Our target is the Arabidopsis Costars family protein At4g33640: MNVDEEIQKLEEEIHRLGSRQTDGSYKVTFGVLFNDDRCANIFEALVGTLRAAKKRKIVAFEGELLLQGVHDKVEITLRPTPPPPQAAAATAASS

We start from a 63-residue minibinder: MDISKLSPRLQERWKDYSNEMMDFVIYFMKNGDKMSDKEFMRQTEYLERSFRKLMKEIEEELQ

A model of the two together, with the target as the first chain:
Amino acid sequence: MNVDEEIQKLEEEIHRLGSRQTDGSYKVTFGVLFNDDRCANIFEALVGTLRAAKKRKIVAFEGELLLQGVHDKVEITLRPTPPPPQAAAATAASS
Amino acid sequence: MDISKLSPRLQERWKDYSNEMMDFVIYFMKNGDKMSDKEFMRQTEYLERSFRKLMKEIEEELQ
Repeated sequence: MNVDEEIQKLEEEIHRLGSRQTDGSYKVTFGVLFNDDRCANIFEALVGTLRAAKKRKIVAFEGELLLQGVHDKVEITLRPTPPPPQAAAATAASS
Repeated sequence: MDISKLSPRLQERWKDYSNEMMDFVIYFMKNGDKMSDKEFMRQTEYLERSFRKLMKEIEEELQ
């Protein structure tokens, strides 16, 4: 599975396990992701996938190194998914 | 985690894991800017596998 597919799966799992915020973002702790059985089977290196997603600005979290058992409480924020381009400007009345 | 209540064997396994984790942290602090994404993923994959194996052994002992 390539990095883009892993990041896509990461977004799906954060949607499943995380809590949706009022701005459409999702929040989940590293520990929740790491301890989830599905995530353990999907990601060969969850920390590596998270770092790649952070580099692409898809997720945000504090620090450069997430260690299982140490950083379980670190919060991962998934950015809101942009609306599909076809319907982004649905009416001429939009500002 | 409070490891003082684990068997001596598991306490030794936890110490071994902690040493490997610290070795990686030190290596990352010295060489992180030079680590390829592939190398980073391989090192963290190793630590993840080691941790999961250790946690499984702990869980089995506490059953």

Every structure and binding outcome here is a prediction, untested by experiment.

The binder's first helix lays Met21 and Val25 on target Leu67, and Phe24 and Phe28 on target Leu65, while Tyr17 hydrogen-bonds to target Gln68. On its second helix, Phe40, Met41 and Thr44 cover the target's Val47 and Gly48, Glu48 hydrogen-bonds to the target backbone at Leu46 and Val47, and Phe51 and Arg52 meet target Phe34. Each variant is compared with the reference, the best design so far.

Are Met21→Ile and Glu48→Tyr expected to enhance or reduce affinity? To reduce it greatly. The variant cannot be placed reliably. Probably a bulky tyrosine cannot reproduce the glutamate's backbone hydrogen bonds, though branched isoleucine may also fit target Leu67 poorly.

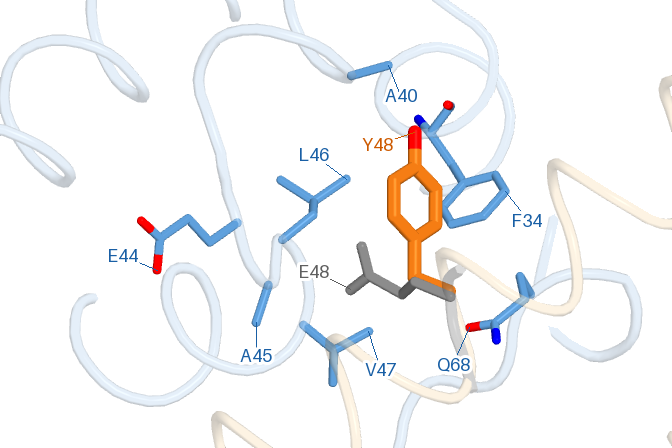
Glu48→Tyr overlaid on the earlier pose near target Leu46 and Val47, with the old side chain gray, the new orange and target residues blue. Here and below, any dashes link polar atoms that lie close in one sampled model; only those that persist from model to model count as bonds in the text.

True or false: Glu45→Arg with Phe51→Tyr binds less tightly than the reference? False; it is predicted to bind more tightly, and becomes the reference. Arginine turns a like-charge encounter with target Glu44 into a salt bridge, while tyrosine keeps a ring against target Phe34 and Gln68. Either could be responsible.

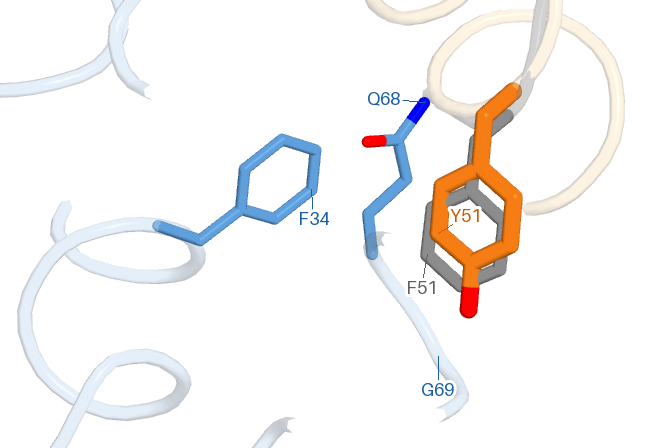
Phe51→Tyr beside target Phe34, Gln68 and Gly69.

Do Arg45→Gly and Arg52→Leu improve, impair or maintain binding? They likely impair it. The new salt bridge goes, as does Arg52's hydrogen bond to the backbone of target Phe34. Two bonds to target Gln68 also vanish, so the cost may lie away from the replaced residues.

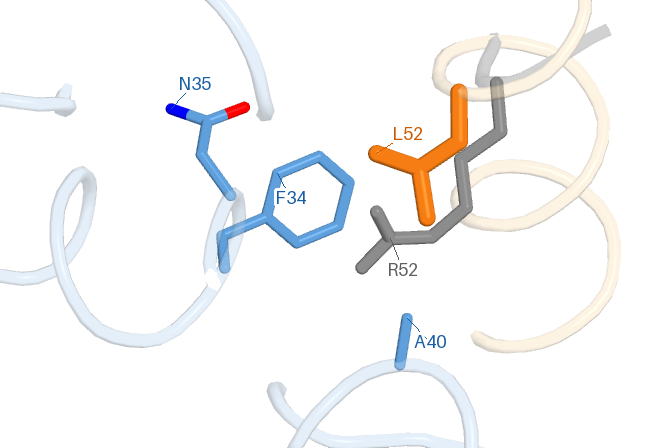
Arg52→Leu beside target Phe34, Asn35 and Ala40.

Should we expect higher or lower affinity from Phe40→Pro, Glu48→Arg and Arg52→Met? Far lower, with no dependable pose. Proline removes a well-packed ring and may disrupt the second helix, while arginine reverses the charge facing the target backbone at Leu46.

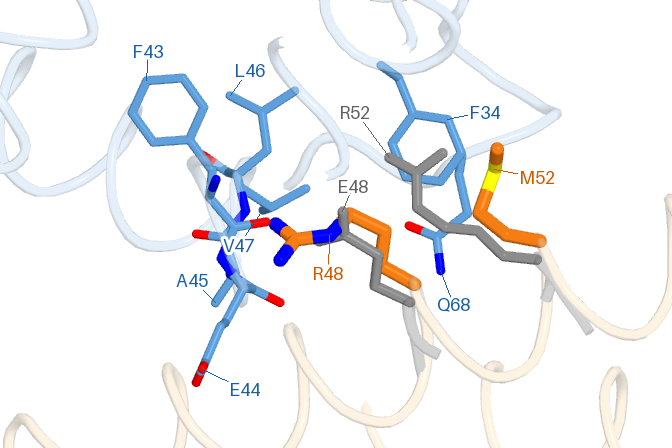
Glu48→Arg and Arg52→Met overlaid on the earlier pose near target Phe34 and Leu46.

Is it true that Arg45→Met with Tyr51→Ser loosens binding? Yes, predicted binding is far weaker, and the arrangement is uncertain. Methionine cannot form a salt bridge, and serine is presumably too small to cover target Phe34 as tyrosine does.

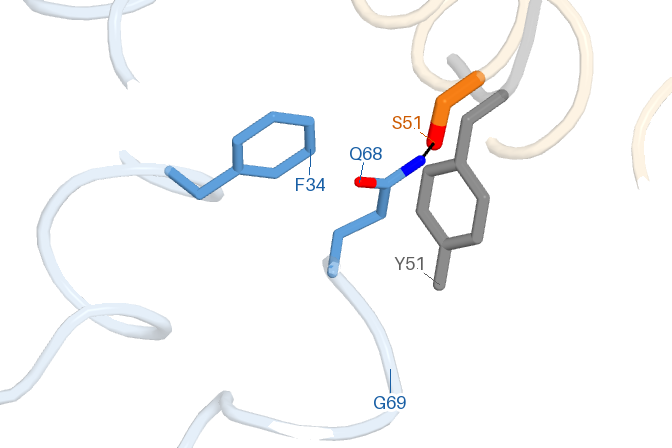
Tyr51→Ser with target Phe34, Gln68 and Gly69.

Would Phe24→Leu and Phe28→Ile help, hurt or change nothing? They are predicted to hurt. Both rings rest on target Leu65; isoleucine still reaches it, but leucine has no lasting contact. The smaller side chains seem to cover this patch less well.

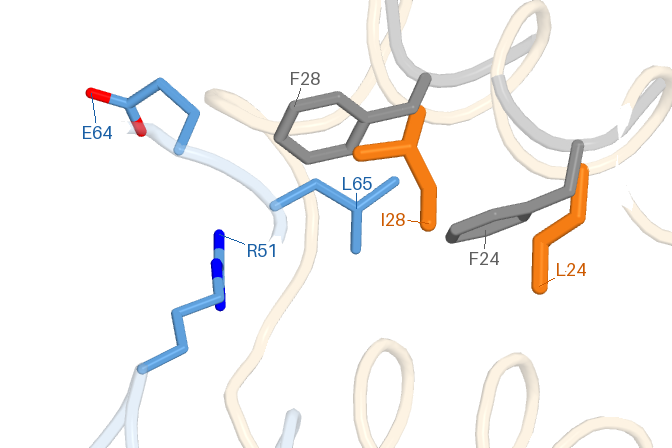
Phe24→Leu and Phe28→Ile near target Arg51, Glu64 and Leu65.

Are Phe24→Leu, Val25→Ile and Asp37→Gln expected to raise or lower affinity? To lower it sharply. No trustworthy pose emerges, but neutral glutamine gives up Asp37's salt bridge to target Lys55, perhaps compounding the loss of the ring.

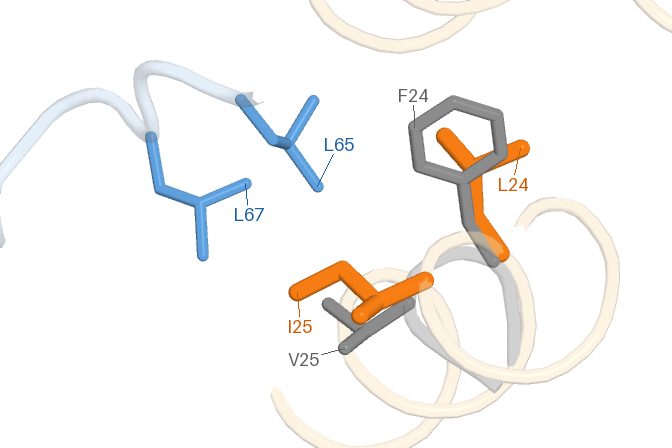
Phe24→Leu and Val25→Ile overlaid on the earlier pose near target Leu65 and Leu67.

True or false: Glu20→Asp with Arg45→Gly weakens binding? False; modelled binding tightens, and both replacements carry forward. Binder position 20 has no steady contact before or after, and glycine only grazes target Glu44 and Ala45. However, binder Glu48 regains a backbone hydrogen bond to target Val47, missing in the previous reference. That may outweigh the lost salt bridge.

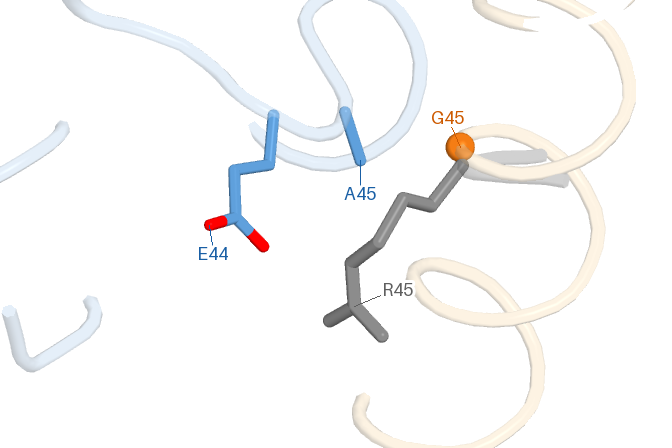
Arg45→Gly beside target Glu44 and Ala45.

What is your estimate for Tyr17→Trp, Leu47→Glu and Arg52→Trp? They likely impair binding severely, leaving its geometry unresolved. Binder Tyr17 and Leu47 both hydrogen-bond to target Gln68 in the reference, the latter through a backbone bond, and added bulk and charge could disturb that region.

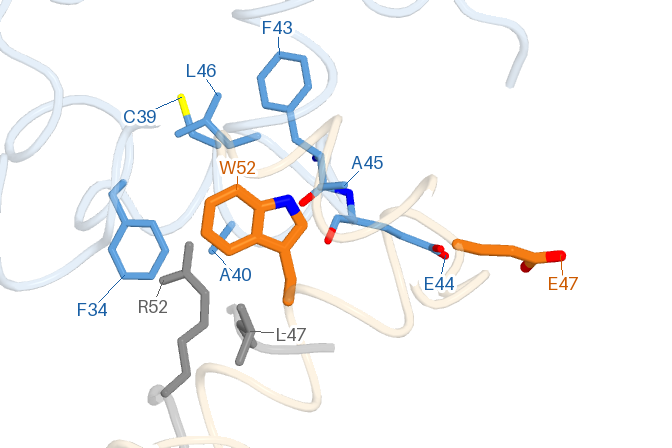
Arg52→Trp and Leu47→Glu overlaid on the earlier pose near target Phe34 and Ala40.

Do Phe40→Tyr and Tyr51→Gln enhance or reduce affinity? They are expected to reduce it greatly. Tyrosine keeps Phe40's partners and glutamine still touches target Phe34 and Gln68, so local contacts explain little. Elsewhere, two hydrogen bonds to target Gln68 disappear, along with binder Phe24's packing, which may matter more.

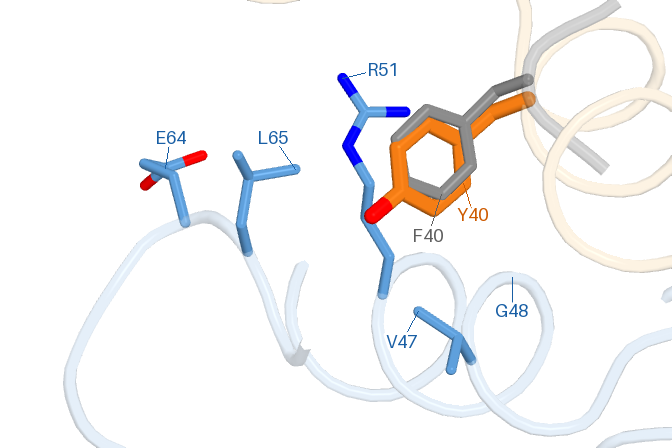
Phe40→Tyr among target Val47, Gly48, Arg51 and Leu65.

True or false: Val25→Leu, Leu47→Met and Glu48→Leu give a looser binder? True, far looser by prediction, and it sits differently. Met47 reaches target Leu67, but neither new leucine holds a contact. A hydrocarbon side chain cannot make Glu48's hydrogen bonds, which plausibly lets the binder shift.

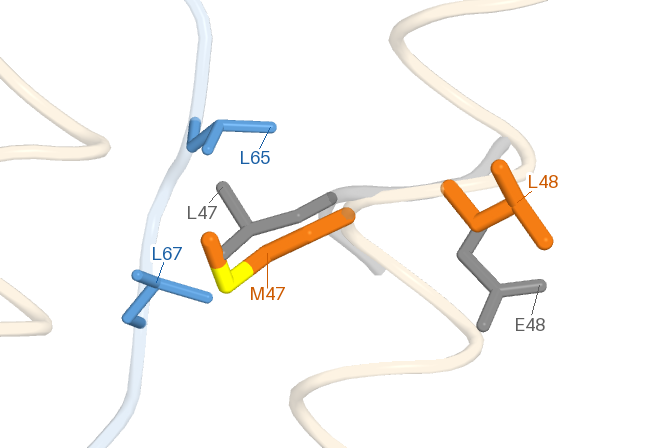
Glu48→Leu and Leu47→Met near target Leu65 and Leu67, with the old binder overlaid on the new pose.

Will Gly32→Leu and Phe40→Arg improve, impair or preserve binding? They likely impair it badly, and no placement is convincing. Binder Phe40 lies among target Val47, Gly48, Arg51 and Leu65, so arginine would bring positive charge to a greasy patch that already has one.

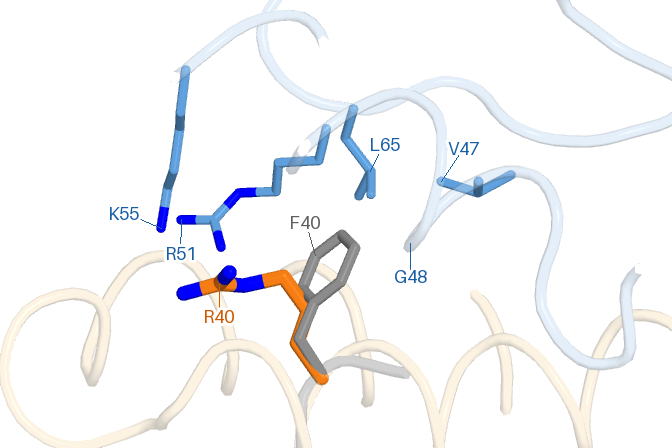
Phe40→Arg overlaid on the earlier pose near target Val47, Arg51 and Leu65.

Is affinity expected to rise or fall with Gly32→Trp and Thr44→Trp? To fall. Trp32 finds no stable partner. Trp44 extends beyond target Val47 to Leu65, Leu67 and Gln68, but binder Phe24 and Val25 lose their hold on those leucines. The large ring seems to displace existing packing.

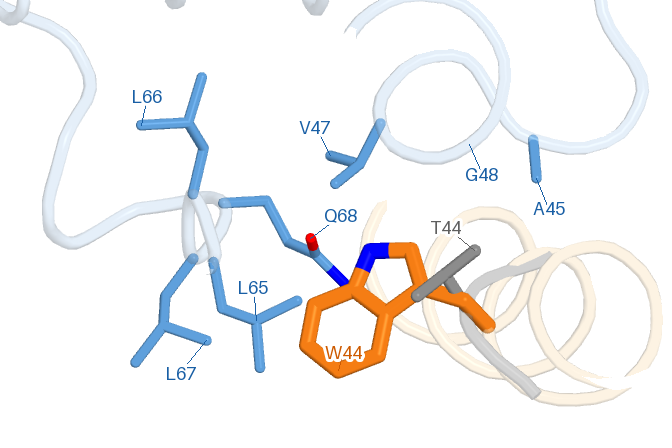
Thr44→Trp among target Val47, Leu65, Leu67 and Gln68.

Is it true that Phe28→Tyr with Glu48→Asp binds less tightly? Yes, computed binding is far weaker. Tyrosine stays on target Leu65. Aspartate keeps the bond to target Leu46 and adds one to Gln68, but loses the one to Val47, suggesting that reach matters as well as charge.

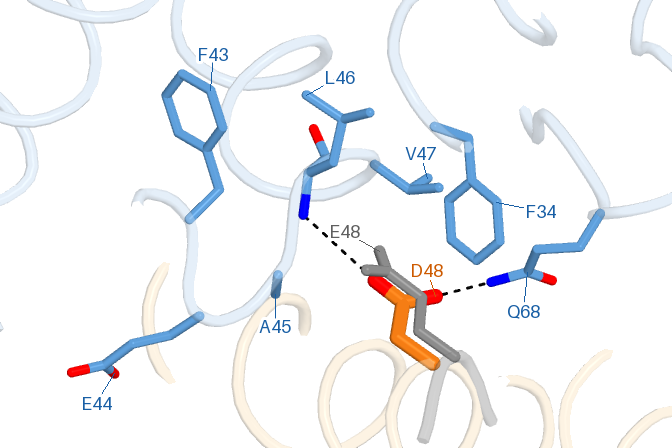
Glu48→Asp near target Leu46, Val47 and Gln68.

How would you expect binding to respond to Met41→Lys and Tyr51→Phe? It likely suffers greatly, with no reliable pose to inspect. Lysine would put a charge where methionine nestles against target Val3, Ala45, Gly48 and Thr49. Phenylalanine docks at position 51 in the starting design, so lysine is the stronger suspect.

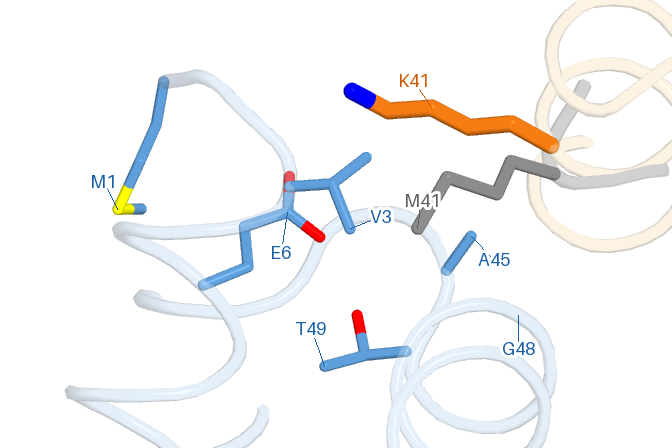
Met41→Lys overlaid on the earlier pose near target Val3, Ala45, Gly48 and Thr49.

Are Leu47→Gln and Glu48→Gln affinity-enhancing or affinity-reducing? They are expected to be strongly reducing, and the complex is poorly defined. Glutamine matches glutamate's length but probably accepts backbone hydrogen bonds more weakly. Making binder position 47 polar may also contribute.

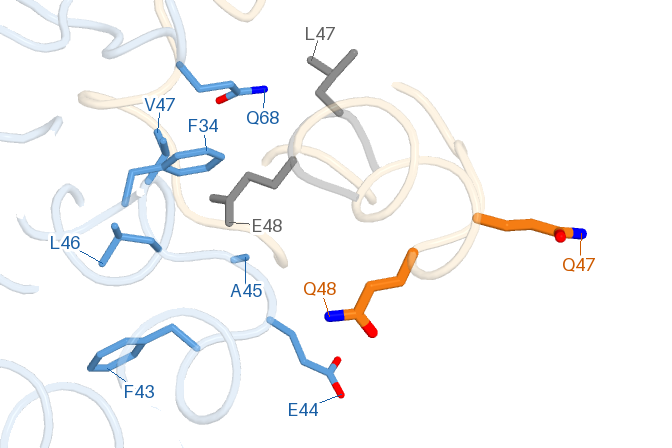
Glu48→Gln and Leu47→Gln overlaid on the earlier pose near target Leu46, Val47 and Gln68.

True or false: Phe28→Gln, Phe40→Trp and Glu48→Ile weaken binding? True, by a wide predicted margin. Glutamine still touches target Leu65, but tryptophan keeps only target Arg51 from Phe40's partners. Isoleucine fills Glu48's site without its hydrogen bonds, so packing alone appears a poor substitute.

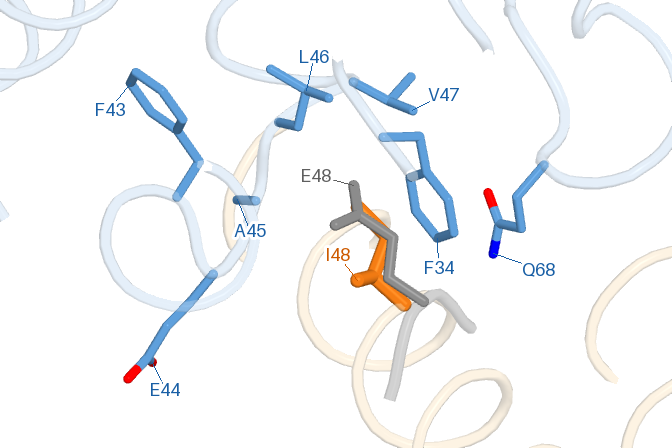
Glu48→Ile among target Phe34, Ala45, Leu46 and Val47.

Do Ser18→Leu, Gln43→Asp and Arg52→Leu improve, impair or maintain binding? They likely improve it, and all three are kept. Binder positions 18 and 43 have no steady target contact either way. Leu52 gives up arginine's hydrogen bond but stays on target Phe34, while binder Met41 and Glu48 add packing against target Met1 and Val47, respectively. Arg52→Leu also appears in an earlier, weaker variant, and the contacts do not settle which replacement helps.

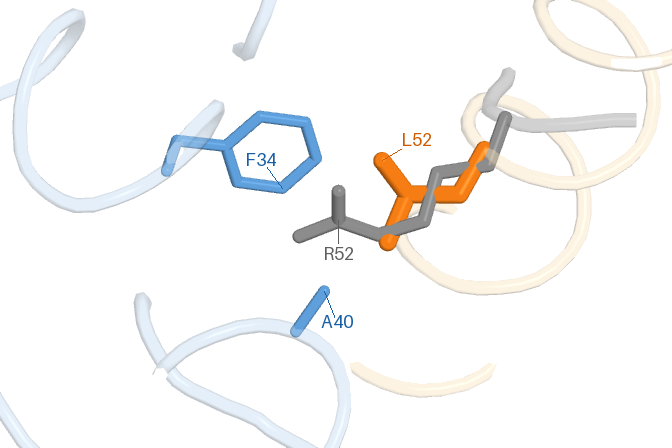
Arg52→Leu beside target Phe34 and Ala40.

This variant is the overall best, predicted to bind far better than the start. It carries Ser18→Leu, Glu20→Asp, Gln43→Asp, Glu45→Gly, Phe51→Tyr and Arg52→Leu: MDISKLSPRLQERWKDYLNDMMDFVIYFMKNGDKMSDKEFMRDTGYLERSYLKLMKEIEEELQ

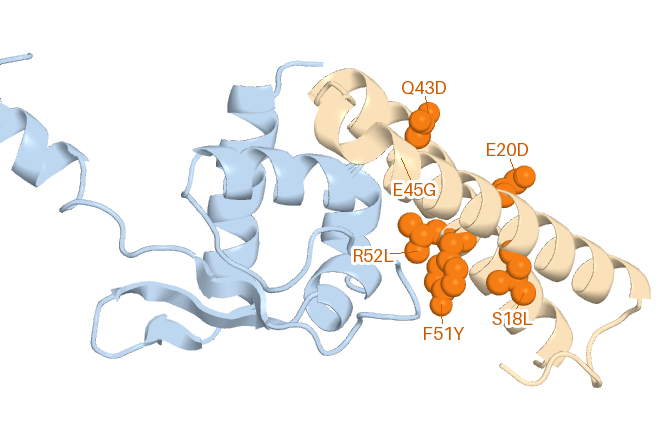
The final complex, with the target pale blue, the binder pale orange and side chains that differ from the start as orange spheres.

So what does this target want? The predictions favor glutamate at binder position 48, with the charge and reach to bond to the target backbone at Leu46 and Val47; every variant replacing it fares far worse, though none changes it alone. Around it they favor phenylalanines at 24, 28 and 40 against target Leu65, hydrophobic Met21 and Val25 on target Leu67, methionine at 41, and an aromatic ring at 51 against target Phe34. They keep binder Tyr17 and Leu47 bonded to target Gln68, and Asp37 paired with target Arg51 and Lys55, while positions 45 and 52 can do without arginine. They argue against positive charge at 40 or 41, proline in the second helix, and bulk at 44 that crowds the first helix off the target's leucines.